The target is the HalOD1 output domain-containing protein from Halobaculum sp. DT92, possibly shown as just one of its domains.

Target sequence: MIVPNGGHGTRERLRTPPAHAGEVVRCDPADPDTVVDAVVEAVARASGTEPLALSPLVGVVDPDALGAVLRVATSDSTISFRYHGHDVTVRGDGRVAASDPGA

Starting binder, a 74-residue minibinder: PEIEPIIITFPRPSPEERRAAIAAAMMMMMRRRERLLERREEEDEEEEASMEIIEEEERLTITFYFVRYRRRSQ

Here is the predicted structure of the unmutated complex.
Amino acid sequence: MIVPNGGHGTRERLRTPPAHAGEVVRCDPADPDTVVDAVVEAVARASGTEPLALSPLVGVVDPDALGAVLRVATSDSTISFRYHGHDVTVRGDGRVAASDPGA
Amino acid sequence: PEIEPIIITFPRPSPEERRAAIAAAMMMMMRRRERLLERREEEDEEEEASMEIIEEEERLTITFYFVRYRRRSQ
């Protein structure tokens, strides 16, 4: 079985979305479990790591505290932190993005 | 030492939203401090934490600074 090892021919999309930068995962900010899942998913996508292989988010930010902040947040409010080597931004409207800081 | 900021921004909060935002931020800091205390006895690193609140005309910004360093002979 020979699979192209370069990966250059895997897609011919006009503009490949930057999977590492600005990819948005949506959550329900009123539901903390969805927020945690979205953060983990965004970082997993940005890093190419399976969600279950990431370190626990609680080691960086307390999920209950995160939920408390989002309960008072407006749509333009943001929470930014570093998780698994990526800059994560959680918006009050439920948009979560992770970007690779590059070092 | 490494600095790991958590930055929270609330654009144009009402007085009630401002109060609630600060209260939520204080809870986040207290929860982090609790975990820090539990960790100090079991790990080889220490962490100092501080919080800076900056209020401007257009937004309230709360920044948590966590400075991590390896345990020293102190």

The structures and the binding outcomes below are all computed, by comparing how well a structure prediction model rates each interface, and none has been measured.

If you tried P11A, A20V and R35T together in the binder, what outcome for binding would you anticipate?

Prediction: A decline. The template, meaning the best design so far, is still the starting binder, and it stays as it is. P11 ends the binder's first strand and lies against the target's D76 and S77; A11 keeps only D76. On the binder's first helix, V20 adds A68 to the V72 contact that A20 already has. Further along, the R35 side chain hydrogen-bonds to the backbone of the target's V58, while T35 merely comes near G59. Threonine is probably too short to replace arginine here, though the three changes can't be separated.

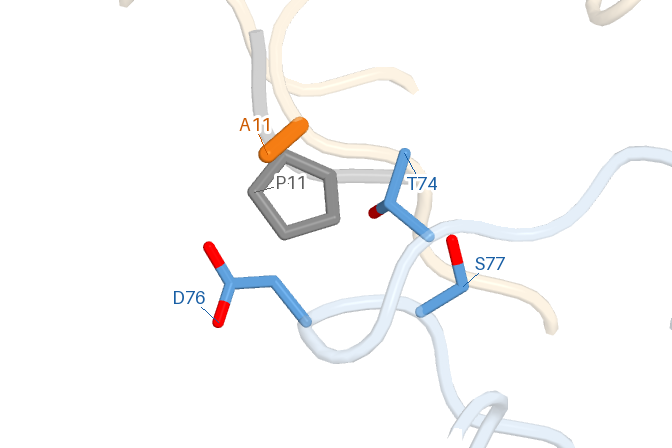
P11A near the target's T74, D76 and S77, with the old side chain in gray, the new one in orange and the target's residues in blue. Here and below, any dashes link polar atoms that lie close in one sampled model; some don't hold up in repeat predictions, and the text doesn't count them.

Is the I8M, R12N, R35Y mutant a stronger or weaker binder than the template?

Prediction: Stronger. All three changes carry forward into a new template. M8, in the first strand, keeps I8's contacts with the target's V69 and I79. Position 12 is in a loop and has no steady target contact before or after. Y35 gives up the arginine's hydrogen bond to the V58 backbone and lies against V58 and G59 instead. Nearby, the binder's R32 also gains a hydrogen bond to the G59 backbone. A broad aromatic ring plausibly suits this shallow spot, but the gain belongs to the set.

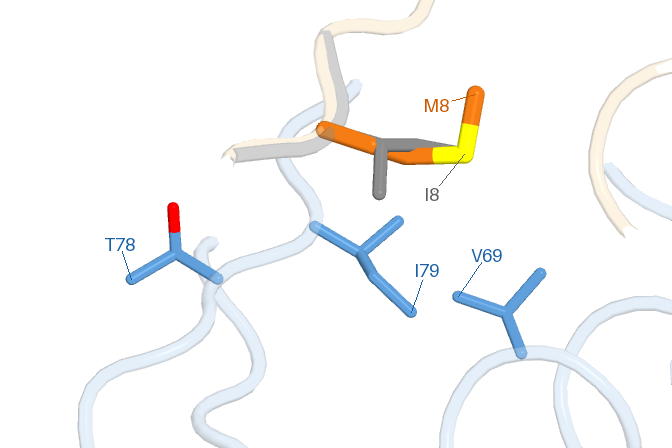
I8M near the target's V69, T78 and I79.

I would be grateful to learn whether the F10A, Y35F mutant is expected to keep, gain or lose binding to the target.

Prediction: Likely to lose binding, and by a large margin. The template stays. F10, on the first strand, reaches the target's V69, A73 and S77; A10 only comes near S77. At position 35, phenylalanine loses the tyrosine's contacts with V58 and G59, and R32 drops its bond to the G59 backbone. The likeliest reason is size: alanine is too small to fill the space a phenylalanine ring occupies. How much Y35F adds to the loss is unknown.

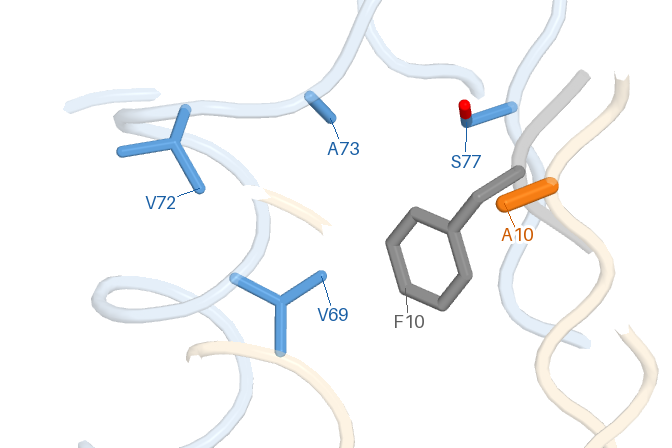
F10A near the target's V69, V72, A73 and S77.

What would you expect if E4S, A24L and Y35F were applied to the binder and then tested against the target?

Prediction: Expect weaker binding, likely. The template is unchanged. E4, near the start of the first strand, only comes close to the target's R82, and S4 loses even that. On the helix, L24 keeps A24's contacts with A68 and V69 and adds V72. F35 again has no steady contact, where Y35 touches V58 and G59. The larger L24 may crowd its neighbors, since the binder's M28 loses V61 and L66, but the mutant doesn't show which change is to blame.

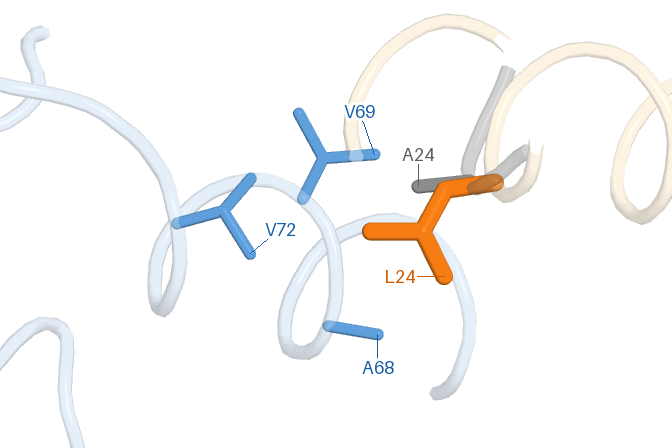
A24L near the target's A68, V69 and V72.

Is this binder improved by F10I and P11K?

Prediction: It appears not; binding worsens. The template stays. I10 keeps the target's A73 but loses V69 and S77, which F10 also reaches. K11 still lies against D76, and its own backbone hydrogen-bonds to S77. A positive lysine beside an acidic aspartate looks sensible on paper, yet no salt bridge forms in the model. Isoleucine's smaller, non-aromatic side chain probably covers less of the surface than phenylalanine does, though the two changes come as a pair.

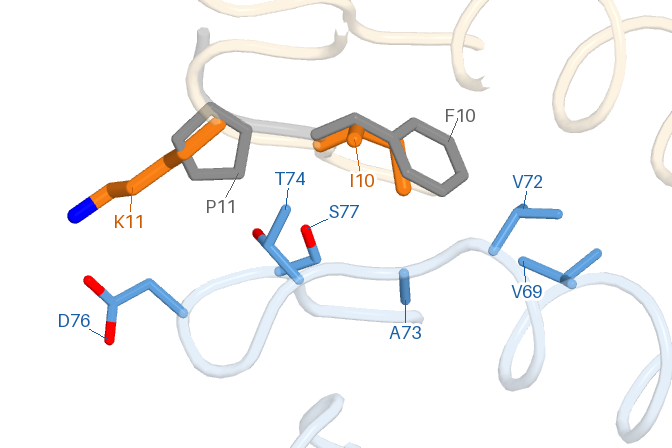
F10I and P11K near the target's V69, V72, A73, T74, D76 and S77.

If you tried I6M and R32F in the binder, what outcome for binding would you anticipate?

Prediction: A decline. The template stays. On the first strand, M6 keeps I6's contact with the target's V61 and adds F81, so that position loses nothing visible. On the helix, the R32 side chain hydrogen-bonds to the backbones of G59 and V60, and F32 only comes near V60. A phenylalanine side chain can't make hydrogen bonds of that kind, which probably counts against it. Contacts from the binder's F10 to A73 and from A24 to A68 also disappear.

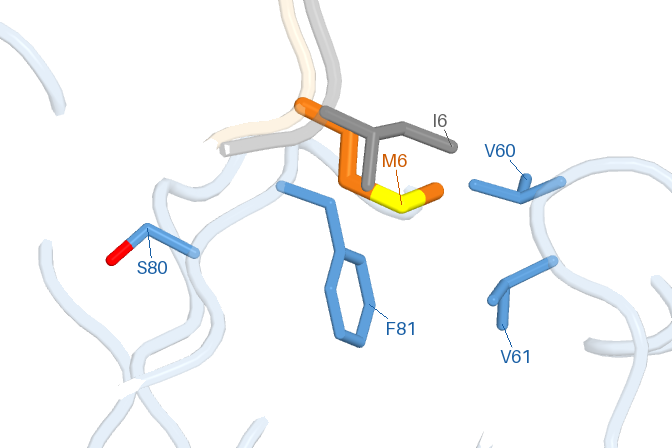
I6M near the target's V60, V61, S80 and F81, with the old binder laid onto the new pose.

Is the P5L, L36A mutant a stronger or weaker binder than the template?

Prediction: Stronger. Both changes carry forward. Neither has an obvious contact to thank: L5, on the first strand, only skirts the target's S80, F81 and R82, much as P5 does, and position 36 on the helix has no steady contact either way. The visible gain is at the binder's E17, which now lies against A73 and uses its side chain to hydrogen-bond to S77 and to the T74 backbone. M8 loses V69 and F10 loses A73. The contacts don't show how the changes lead to this.

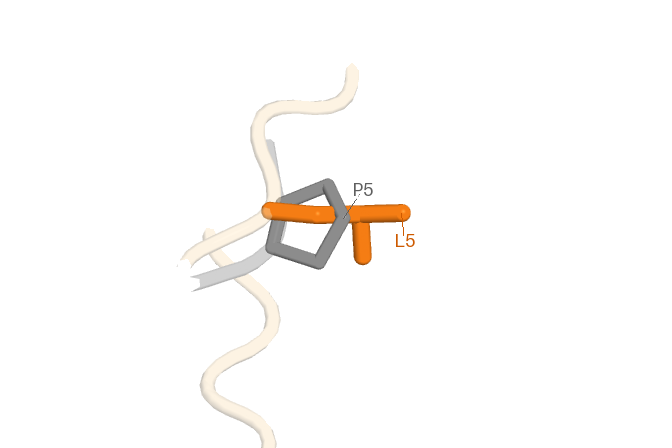
P5L, with no target residue close enough to be drawn.

I would be grateful to learn whether the T9N, A20Y mutant is expected to keep, gain or lose binding to the target.

Prediction: Likely to keep it, at about the template's level. The template stays, so neither change is carried forward. T9 pairs with the target's T78, backbone to backbone, and N9 does the same. On the helix, A20 sits near A68, V69 and V72, while Y20 settles against V72. Since the strand pairing runs through the backbone, a change of side chain at position 9 can plausibly leave it intact.

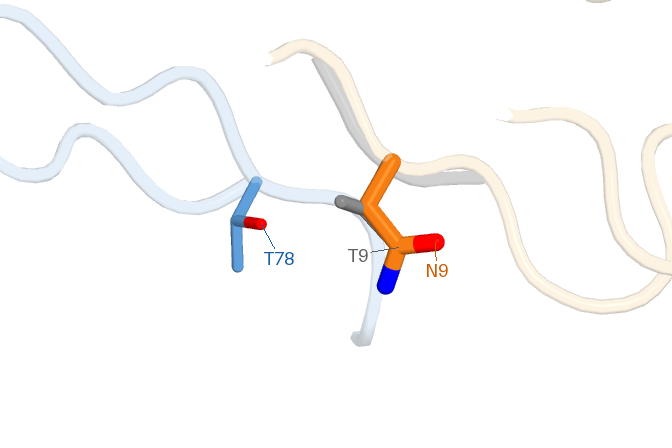
T9N near the target's T78.

What would you expect if L5I and R32V were applied to the binder and then tested against the target?

Prediction: Expect weaker binding, likely. The template stays. I5 skims past the target's S80, F81 and R82 just as L5 does. The clear difference is on the helix, where R32 hydrogen-bonds through its side chain to the V60 backbone and V32 has no steady contact at all. Valine is short and has no polar group to offer, a likely reason for the decline. The binder's Y35 also loses its contact with G59.

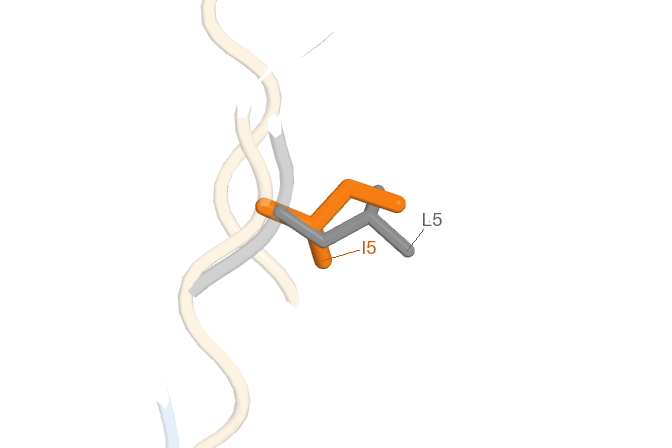
L5I, with no target residue close enough to be drawn.

Is this binder improved by E17S and M28Y?

Prediction: It appears not; binding worsens a great deal. The template stays. E17, on the helix, touches the target's A73 and hydrogen-bonds to S77 and to the T74 backbone. S17 has a single bond, to the V72 backbone. Y28 looks good in isolation: it keeps M28's contacts with V61 and A65, adds D62, and bonds to the V60 backbone. But the neighboring M27 loses D64 and A65. Serine's shorter side chain may explain the loss around position 17, while the share due to M28Y stays open.

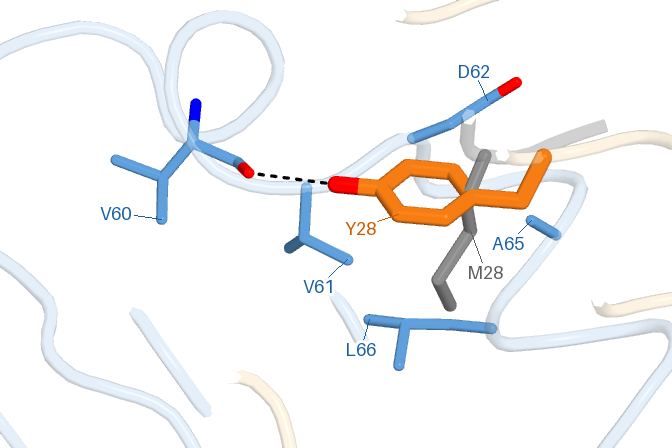
M28Y near the target's V60, V61, D62, A65 and L66.

If you tried I7P and P11R in the binder, what outcome for binding would you anticipate?

Prediction: A decline, and a large one. The template stays. I7 sits mid-strand and pairs backbone to backbone with the target's S80, while P11 lies against D76 and S77. In the mutant the model can't place the binder on the target with any certainty, so there are no new contacts to read. Proline lacks a backbone hydrogen that strand pairing commonly uses, which makes I7P a plausible culprit, but P11R is not cleared.

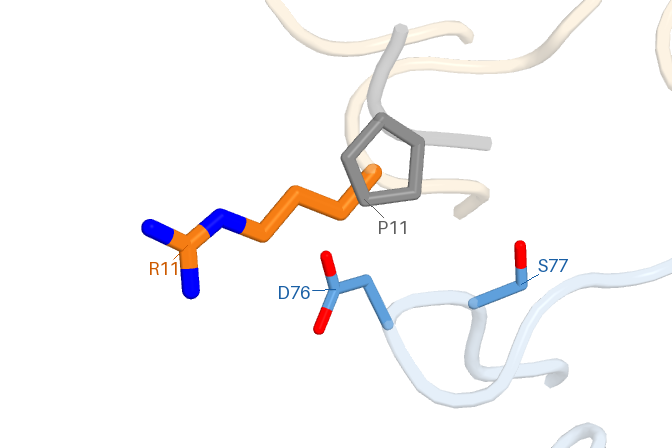
P11R near the target's D76 and S77.

Is the F64L, V67I mutant a stronger or weaker binder than the template?

Prediction: Stronger. Both changes carry forward. They lie on the binder's third strand, away from the target, and neither position has a steady contact before or after. The one listed difference at the interface is a loss, as the binder's I6 no longer touches F81. The contacts therefore don't explain the gain. Swapping one hydrophobic residue for another could affect how the binder holds its own shape, but that is only a guess.

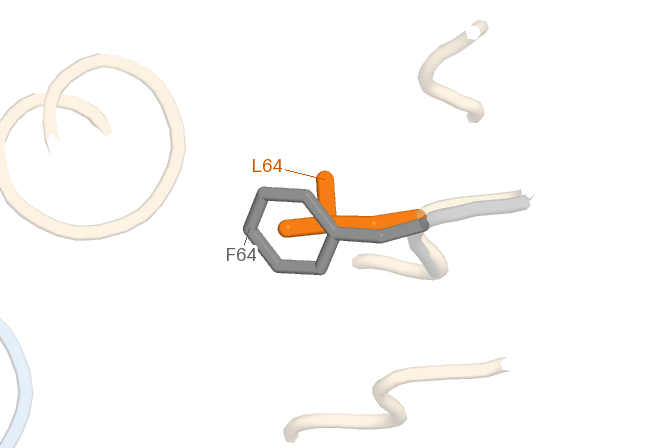
F64L, with no target residue close enough to be drawn.

I would be grateful to learn whether the M8G, F10M mutant is expected to keep, gain or lose binding to the target.

Prediction: Likely to lose binding, by a large margin. The template stays. M8 rests against the target's I79, and F10 against V69 and S77. With both changed, the model no longer settles on a reliable position for the binder, so the new contacts can't be read. Glycine has no side chain to bury and methionine has no aromatic ring, so the strand probably loses much of its hydrophobic grip. The pair can't be split.

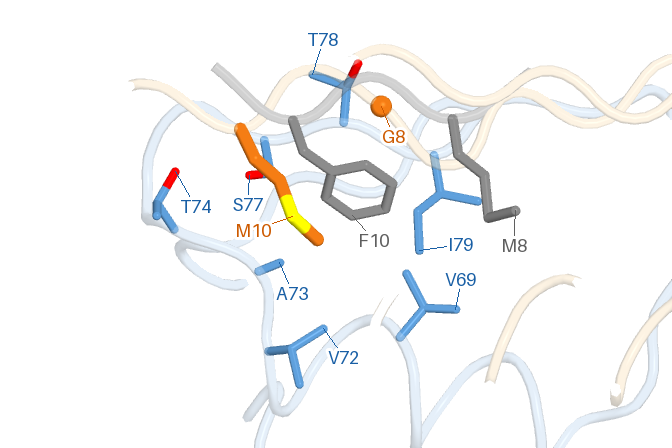
M8G and F10M near the target's V69, V72, A73, T74, S77, T78 and I79.

What would you expect if R40A and E57P were applied to the binder and then tested against the target?

Prediction: Expect roughly unchanged binding. The template stays, without these changes. R40 is toward the far end of the first helix and E57 is in a loop. Neither has a steady contact with the target, and neither do A40 and P57. Two charged side chains vanish at little predicted cost, presumably because they sit away from the interface.

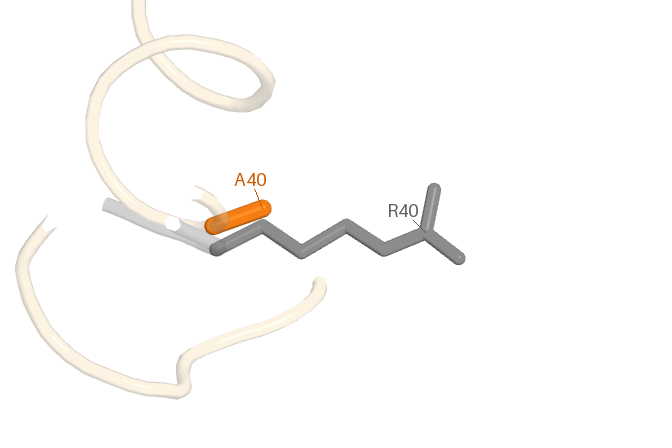
R40A, with no target residue close enough to be drawn.

Is this binder improved by A20D, R32Q and Y35W?

Prediction: It appears not; binding worsens. The template stays. The contacts at the changed positions look respectable. D20 lies against the target's V72, Q32 hydrogen-bonds to the backbones of V60 and D62, and W35 keeps Y35's hold on V58 and G59. Elsewhere the binder's E16 loses V72 and E17 loses A73. A charged aspartate beside a greasy valine is a poor match and may contribute, but the contacts don't settle the matter.

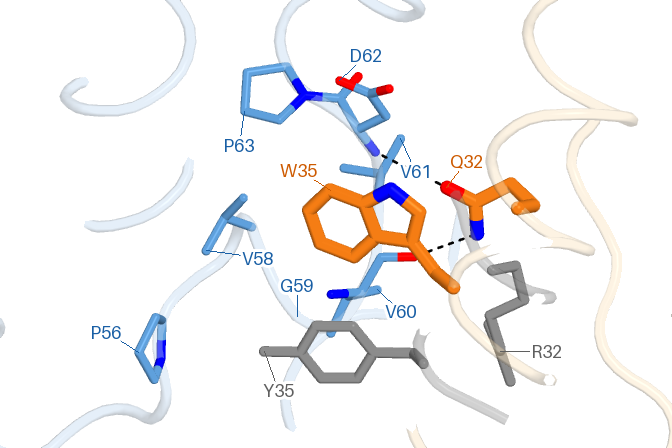
R32Q and Y35W near the target's P56, V58, G59, V60, V61, D62 and P63.

If you tried D44G and E58N in the binder, what outcome for binding would you anticipate?

Prediction: Essentially no change. The template stays as it is. Both positions are in loops with no steady contact to the target, and the new residues make none either. Removing two negative charges here hardly matters in the model, probably because the loops are away from the interface.

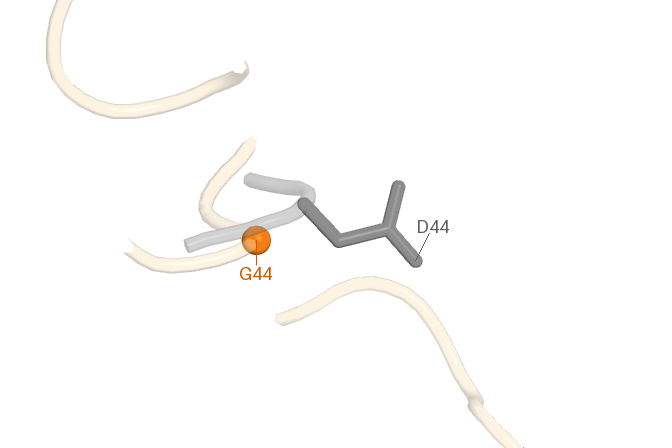
D44G, with no target residue close enough to be drawn.

Is the E17V, R31H mutant a stronger or weaker binder than the template?

Prediction: Weaker. The template stays. V17 only comes near the target's V72, giving up A73 and the hydrogen bonds to S77 and the T74 backbone. R31, on the same helix, lies against V58 and D62 and forms salt bridges with D62 and D64. H31 keeps a hydrogen bond and a contact with D62 alone. Valine can't replace glutamate's hydrogen bonds, and histidine usually carries less positive charge than arginine, so either change could be costly.

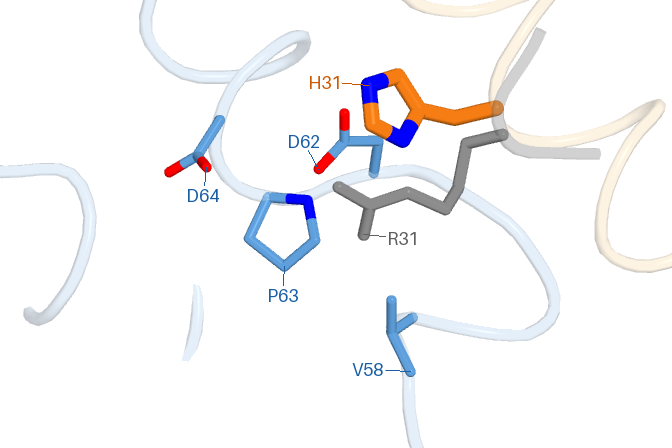
R31H near the target's V58, D62, P63 and D64.

I would be grateful to learn whether the M8F, R31Y mutant is expected to keep, gain or lose binding to the target.

Prediction: Likely to lose binding. The template stays. F8 keeps the target's I79 and adds V69, so the strand side shows no local loss. Y31 touches V58, V61 and D62 and hydrogen-bonds to the V58 backbone, but both salt bridges are gone. Tyrosine has no positive charge to set against two aspartates, which is a likely reason for the decline, though M8F may contribute.

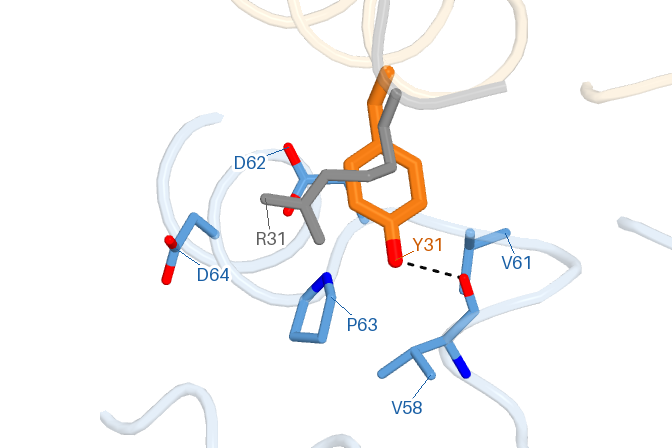
R31Y near the target's V58, V61, D62, P63 and D64.

What would you expect if I6A, M28A and R31K were applied to the binder and then tested against the target?

Prediction: Expect much weaker binding, probably. The template stays. A6 loses I6's contact with the target's V61 and only comes near S80 and F81. A28 sits close to A65, where M28 covers V61, A65 and L66. K31 keeps its positive charge and lies against D62 and A65, but the model shows no salt bridge. Two large hydrophobic side chains shrink to alanine at once, which probably leaves V61 poorly covered.

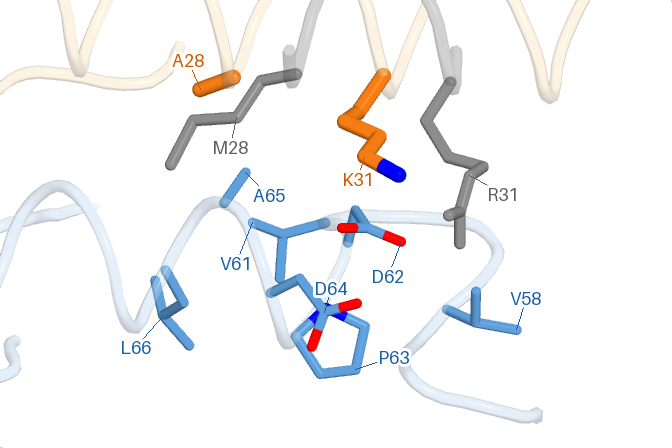
M28A and R31K near the target's V58, V61, D62, P63, D64, A65 and L66.

The best design overall is therefore the template set by F64L and V67I. It carries P5L, I8M, R12N, R35Y, L36A, F64L and V67I, and its predicted binding is far better than that of the starting binder.

Final binder: PEIELIIMTFPNPSPEERRAAIAAAMMMMMRRREYALERREEEDEEEEASMEIIEEEERLTITLYFIRYRRRSQ

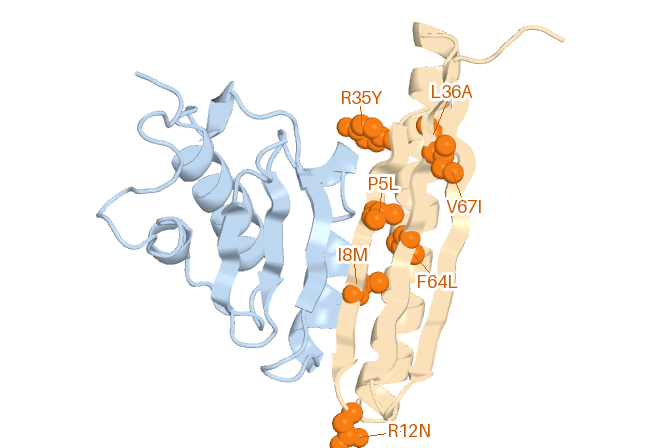
The whole final complex, with the target in pale blue, the binder in pale orange and the side chains that differ from the starting binder as orange spheres.

What does this target want from a binder? The predictions favor a strand and a helix working together. The strand pairs through the backbones of I7 and T9 with the target's S80 and T78. Proline at 7 is best avoided, while asparagine at 9 appears tolerable. Around that pairing, hydrophobic side chains do the work: isoleucine at 6, methionine at 8 and, above all, phenylalanine at 10. Alanine, isoleucine and methionine at 10 all appear in weaker mutants, though never alone. P11 is also worth keeping, since alanine, lysine and arginine there fare no better in company.

On the helix, position 31 faces the target's D62 and D64 and favors arginine; histidine, tyrosine and lysine each lose the salt bridges. An acidic residue there would be expected to repel. Position 32 needs a side chain that can hydrogen-bond to the target's backbone, so phenylalanine and valine look poor, while glutamine keeps such bonds but comes in a weaker set. E17 earns its place through hydrogen bonds that serine and valine don't reproduce. M28 favors a long, flexible hydrophobic side chain. Tyrosine is the best choice seen at 35, and small residues look safe at 20 and 24.

Finally, positions that never touch the target still deserve attention. Changes at 40, 44, 57 and 58 make little predicted difference, yet F64L and V67I come with a gain the contacts can't explain. Because nearly every lesson here rests on changes made together, testing them singly is the natural next step.